Mutating a minibinder against a Spo0A homolog

The starting design is a 66-residue minibinder that lays a strand and a helix against its target, the stage 0 sporulation protein A homolog from Eubacteriales. Every structure and effect on binding described here is predicted by computer rather than measured.

Target sequence: MVNGVLIVDDAAFMRLMLREVLQSADIPVAGEAATGDEGIFKYKSLNPDIVILDLTMPGTDGLNVLRILKSMNKDARVIICSSMGQKEIVKEAIKLGADAFIVKPFHANKVIETVQLVYSKSDV

Starting design: HVTKEVRLRKTRRESPEGDFIILQFRLTVTRDGRTTTQSVPLVEDADDDEAERMFLEALEEVVAEQ

Computed backbone of the complex, before any changes:
């Protein structure tokens, strides 16, 4: 992995945990964003290999970030973190081309395995 | 003219934090001679039947809308 993972999540504790998990597996953290707009800006400036995107951010920011990232680069690799509480949000994320879903609550091995799957584009 | 194929693979992983499942979907759509493939892993705790059901329903509806 060359540039690493961009973390987009409004919760500082979640970003810290994800950074520590990724670093523990020698996965570079390209950057972090607390808002959708910051996430889009940093995607352009950091050119990350993978984005971990939290759909539970306030408002409709998460789906809009996914839509914009995929319109900017159809091969953008976006992992969605979701509670799976709203089927219509999940449907839209699939239709927009989400590359994986991690169901919350998550822990180290769920995150690491998902990043590795998406980076390699491997089927399990 | 449209054809659709869905393949499903479910793999269990052991972890100190608890077992989890990787539910891999591959959706292949052929439309007027053009083929697209989308492969989407869902990673969830091993006993989270509600998340699995929700994802499967969402995916089924997406497939029906193709």
């Amino acid at each position: 992995m060359v540039n690493g993972v961009l973390i987009v999540d409004d919760a500082a504790f979640m970003r810290l945990m994800l950074r520590e998990v990724l670093q523990s597996a020698d996965i570079p953290v390209a950057g972090e964003a607390a808002t959708g707009d910051e996430g889009i800006f940093k995607y352009k400036s950091l050119n990350p290999d993978i984005v971990i995107l939290d759909l539970t951010m306030p408002g409709t920011d998460g789906l809009n970030v996914l839509r914009i990232l995929k319109s900017m680069n159809k091969d953008a690799r976006v992992i969605i973190c979701s509670s799976m509480g709203q089927k219509e949000i999940v449907k839209e994320a699939i239709k927009l081309g989400a590359d994986a879903f991690i169901v919350k609550p998550f822990h180290a091995n769920k995150v690491i395995e998902t990043v590795q799957l998406v980076y390699s584009k491997s089927d399990v | 003219h449209v054809t659709k194929e869905v393949r499903l693979r479910k793999t269990r992983r052991e972890s100190p934090e608890g077992d989890f499942i990787i539910l891999q979907f591959r959706l292949t759509v052929t439309r007027d001679g053009r083929t697209t493939t989308q492969s989407v892993p869902l990673v969830e705790d091993a006993d989270d039947d509600e998340a699995e059901r929700m994802f499967l329903e969402a995916l089924e509806e997406v497939v029906a809308e193709q």

The binder's third strand pairs with a target strand through backbone hydrogen bonds to Phe101 and Val103. On one side of this pairing, the binder's helix rests against the target helix bearing Lys87, Lys91, Ile94 and Lys95. On the other, its first two strands and their connecting loop reach the target's His107, Asn109, Glu113 and C-terminal tail. Each design is compared with its parent, the best design so far.

The first mutation, alanine 58 to glutamate in the binder's helix, makes the design far less likely to bind, by the model. Ala58 fits against the target's Val90 and Lys91. The mutant cannot be placed reliably on the target, so its contacts are unknown, but a long, charged side chain probably does not fit where a methyl group sat. Alanine stays.

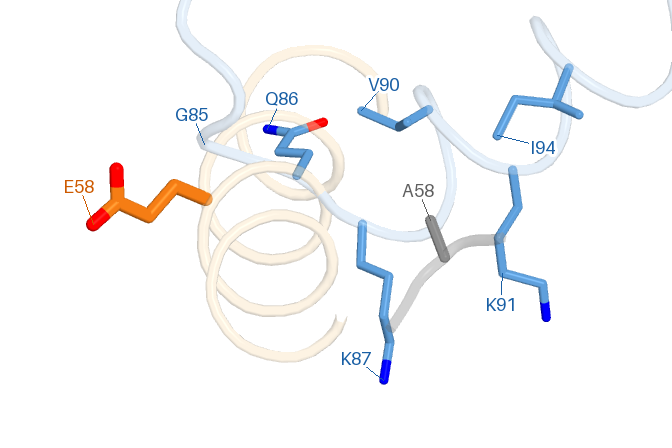
Alanine 58 (gray) to glutamate (orange), with the mutant laid onto the parent's pose and target residues including Lys87, Val90, Lys91 and Ile94 in blue. These views use one predicted model apiece and draw its polar contacts as dashes; the discussion ignores those that don't recur across predictions.

Changing glutamate 44 to tyrosine, in the third strand, gives a design that the model finds more likely to bind. Both residues lie against the target's Val103, and an aromatic ring plausibly suits that nonpolar neighbor better than a carboxylate does. Elsewhere, binder Val40 gains contact with target Asp99, and binder Phe55 with target Val90. This design becomes the parent.

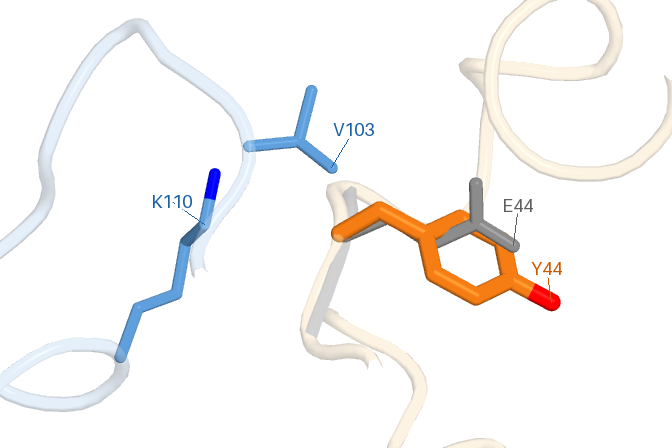
Glutamate 44 to tyrosine, beside the target's Val103 and Lys110.

With proline 41 to alanine, in the same strand, predicted binding becomes far more likely. Pro41 touches the target's Ala100 and Leu117 and forms a backbone hydrogen bond with Phe101. Alanine gives up that packing but keeps the bond and adds another to the backbone of target Asp99. Proline has no amide hydrogen to donate, so replacing it probably lets the strand pairing extend. Binder Arg7 and Arg9 also reach target Val124, while some contacts lapse, including that of binder Ile22 with Leu117. The new parent carries Ala41 and Tyr44.

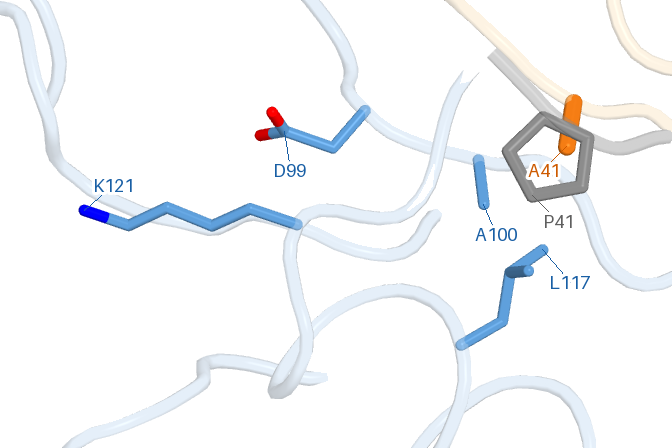
Proline 41 to alanine, with the target's Asp99, Ala100, Leu117 and Lys121.

Serine 15 to isoleucine, in the loop after the first strand, leaves the modelled chance of binding about the same. Either side chain rests on the target's Asn109, a polar partner that seems to offer little to added hydrocarbon. Binder Glu17 also loses its packing against target His107. The parent keeps serine.

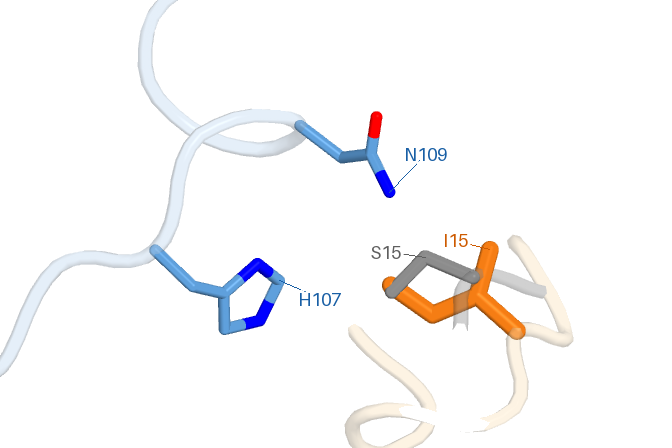
Serine 15 to isoleucine, near the target's His107 and Asn109.

The design with valine 43 to alanine is, by the model, about as likely to bind as the parent. This third-strand residue keeps its backbone bonds to the target's Phe101 and Val103 and still touches Lys110, though it no longer reaches Thr114. The backbone appears to matter more here than valine's branches. The mutation is not kept.

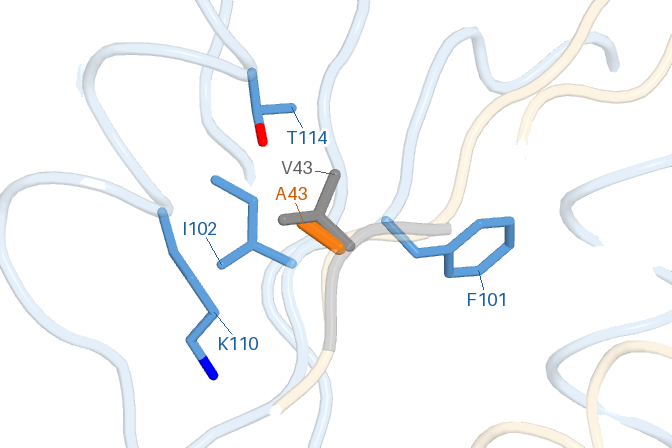
Valine 43 to alanine, among the target's Phe101, Ile102, Lys110 and Thr114.

Mutating glutamate 17 to serine makes little difference to the prediction. The shorter loop residue still meets the target's His107 but loses the hydrogen bond to Asn109. That bond may be worth little because water can satisfy the same groups. Glu17 remains.

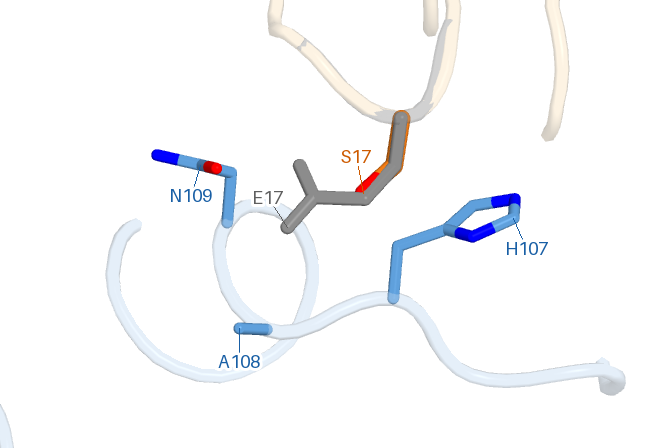
Glutamate 17 to serine, with the target's His107, Ala108 and Asn109.

In the helix, glutamate 57 to glutamine leaves binding about as likely as before in the model. Both side chains only graze the target's Lys87, so removing the charge presumably disturbs little. The parent is unchanged.

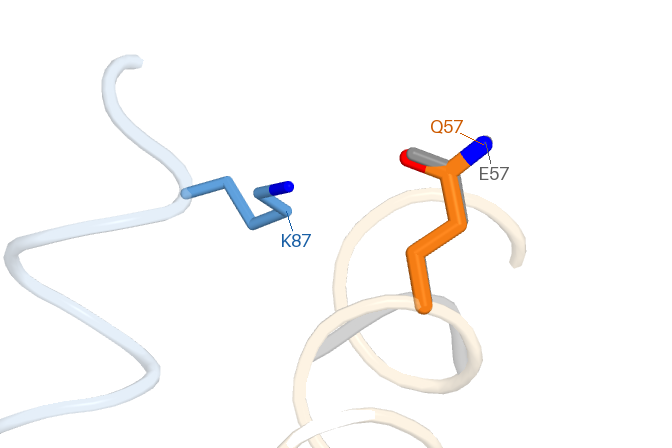
Glutamate 57 to glutamine, shown with the target's Lys87.

Aspartate 45 to asparagine, in the third strand, is predicted to be roughly neutral. A salt bridge with the target's Lys110 becomes a hydrogen bond to the same lysine, suggesting that an uncharged acceptor serves about as well. Asp45 is retained.

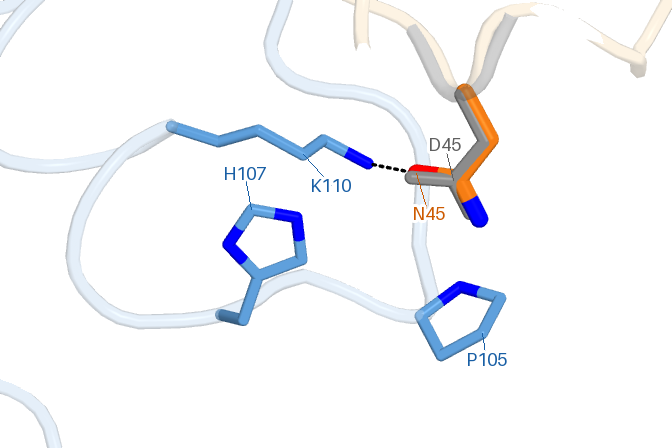
Aspartate 45 to asparagine, near the target's Pro105, His107 and Lys110.

For glutamate 61 to leucine, in the helix, the computed likelihood of binding hardly moves. Glu61 forms salt bridges with the target's Lys87 and Lys91 but also lies close to its negatively charged Glu88. Leucine still leans on both lysines while shedding attraction and repulsion alike, and these changes may offset each other. The parent keeps glutamate.

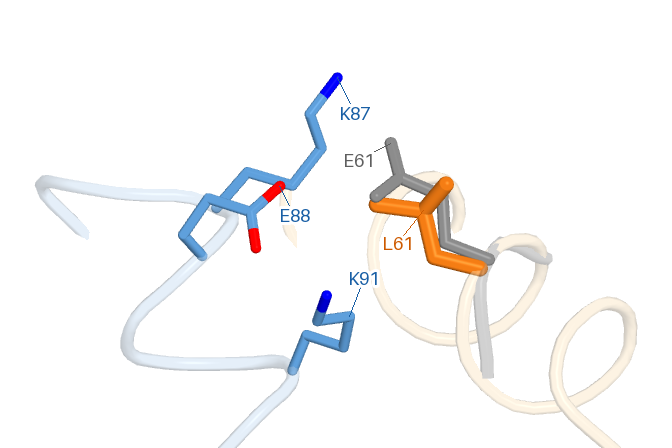
Glutamate 61 to leucine, facing the target's Lys87, Glu88 and Lys91.

The model finds aspartate 48 to asparagine about level with the parent. This residue, in the loop before the helix, only brushes the target's Val103 in either form. Binder Ala51 gains a contact with target Met84 to no evident benefit, and the mutation is set aside.

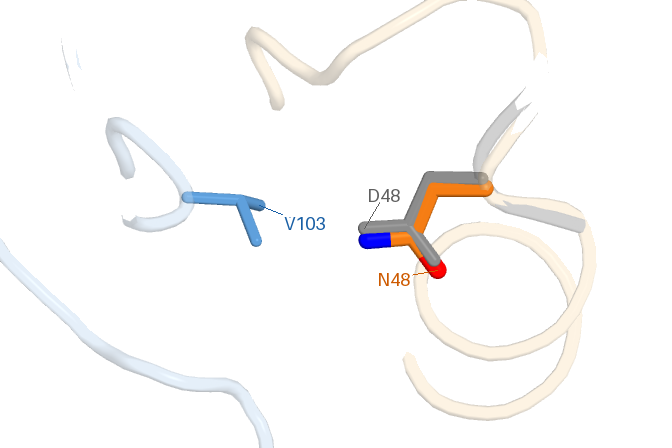
Aspartate 48 to asparagine, shown with the target's Val103.

Back in the third strand, alanine 41 to glutamate makes the design less likely to bind, according to the model. The backbone bonds to the target's Asp99 and Phe101 survive, which points to the side chain. Like proline, glutamate presses on target Ala100, binder Ile22 again touches target Leu117, and binder Arg7 and Arg9 lose target Val124. A residue larger than alanine may therefore shift how the binder meets the target's tail, and a negative charge near Asp99 could add to the cost. Ala41 stays.

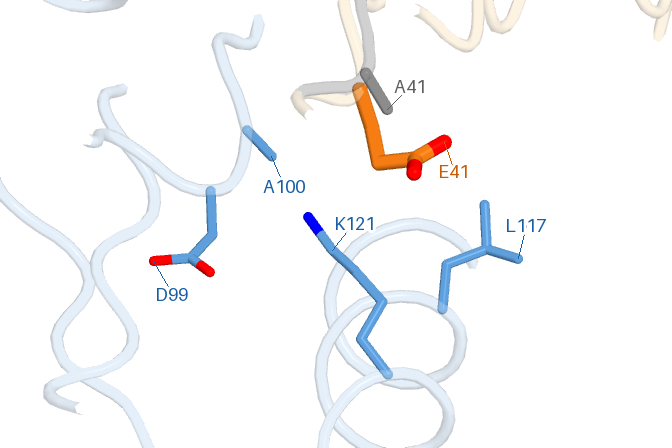
Alanine 41 to glutamate, with the target's Asp99, Ala100, Leu117 and Lys121.

Phenylalanine 20 to leucine, in the second strand, yields a design predicted to be far less likely to bind. The ring spans the target's His107, Asn109, Lys110 and Glu113, and leucine reaches all but His107. Farther away, binder Arg7 and Gln38 lose hydrogen bonds to the target backbone at Val124 and Ile94, respectively, although binder Ser15 and Val40 gain contacts. The broad, flat ring probably helps seat the whole sheet. Phe20 is kept.

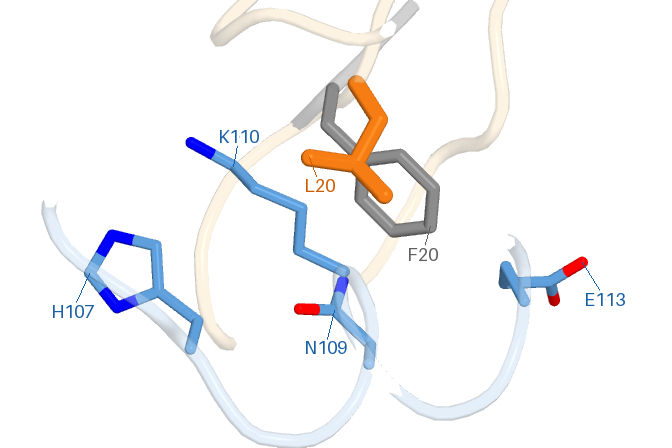
Phenylalanine 20 to leucine, against the target's His107, Asn109, Lys110 and Glu113.

Changing valine 40 to threonine has no clear effect on the modelled chance of binding. This third-strand valine lies against the target's Asp99 and Phe101, whereas the similarly shaped threonine hydrogen bonds to the backbone of Ala98. The polar contact may make up for the lost packing. The parent stands.

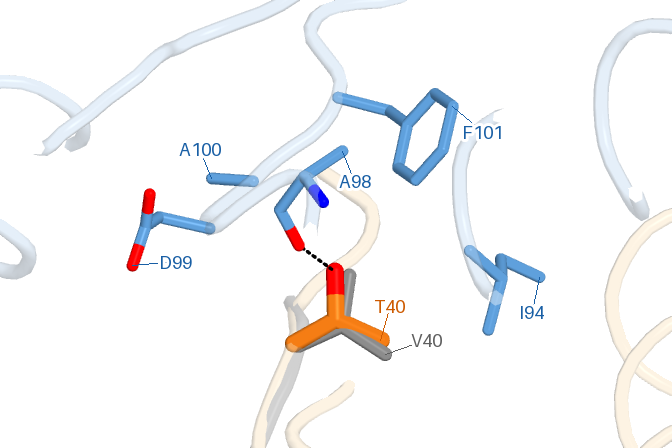
Valine 40 to threonine, among the target's Ile94, Ala98, Asp99, Ala100 and Phe101.

With aspartate 45 to serine, the design is about as likely to bind as its parent, by the model. Serine, like asparagine, replaces the salt bridge to the target's Lys110 with a hydrogen bond, again suggesting that a small polar residue suffices. Aspartate stays.

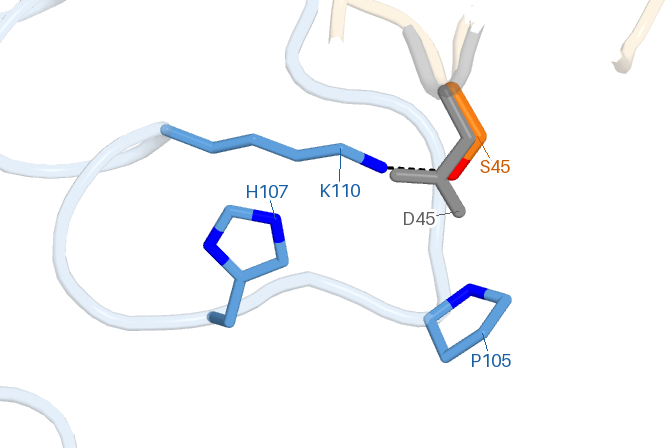
Aspartate 45 to serine, near the target's Pro105, His107 and Lys110.

Arginine 13 to histidine, in the first strand, scarcely alters the prediction. Arginine lies along the target's Glu113 and forms a salt bridge with it, while histidine makes no lasting contact with the target. The ion pair may barely repay the cost of shedding water and fixing a flexible side chain. Arg13 remains.

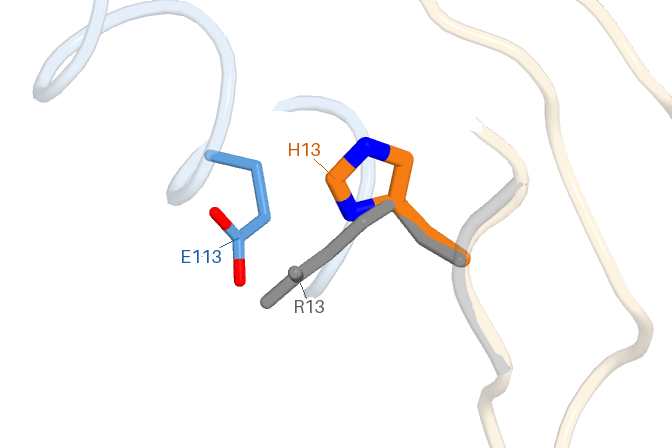
Arginine 13 to histidine, shown with the target's Glu113.

A charge reversal in the helix, glutamate 65 to lysine, leaves the predicted likelihood of binding essentially unchanged. The salt bridges to the target's Lys91 and Lys95 disappear, and the new lysine finds no stable partner. So near the binder's end, it can perhaps turn into solvent and escape repulsion. The mutation is not adopted.

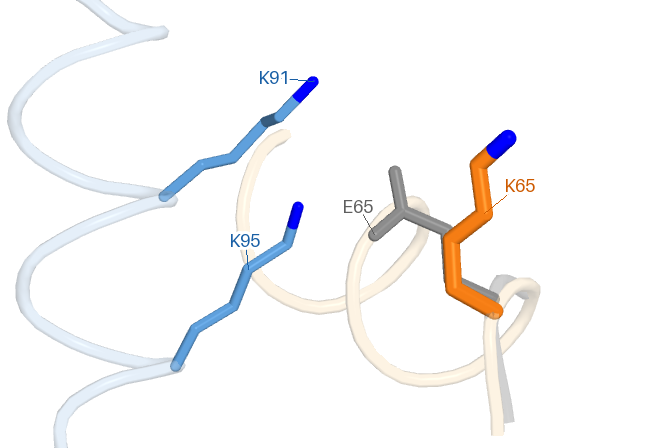
Glutamate 65 to lysine, with the target's Lys91 and Lys95.

The best design overall combines proline 41 to alanine with glutamate 44 to tyrosine. By the model it is far more likely to bind than the starting design, and its interface is predicted with confidence.

Final design: HVTKEVRLRKTRRESPEGDFIILQFRLTVTRDGRTTTQSVALVYDADDDEAERMFLEALEEVVAEQ

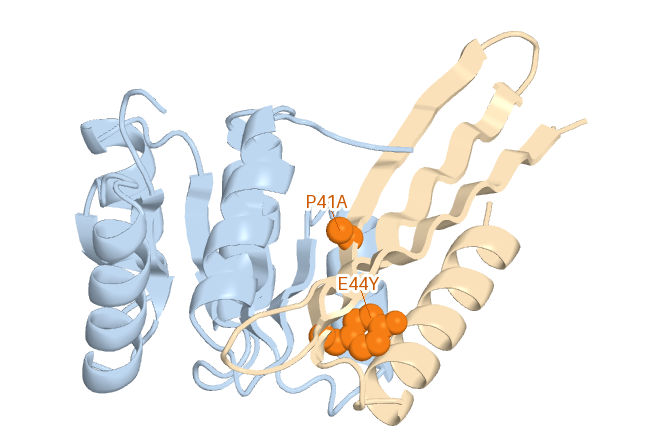
The final complex, with the target in pale blue, the binder in pale orange and the side chains of binder Ala41 and Tyr44 as orange spheres.

Against this target, the predictions favor a binder strand whose positions 41 and 43 pair with the target backbone at Asp99, Phe101 and Val103. Position 41 does best with a small residue that has an amide hydrogen, while 43 accepts valine or alanine. Aromatic side chains are favored at position 44, against target Val103, and at position 20, across the target surface from His107 to Glu113. Position 58 appears to need a small side chain where the helices meet.

The predictions argue against proline or glutamate at binder position 41, glutamate at 58 and leucine at 20. They are more permissive about the salt bridges from binder positions 13, 45, 61 and 65, any one of which can be changed with little effect. What they favor most is continuous backbone pairing, aromatic cover beside it, and small residues where space seems tight.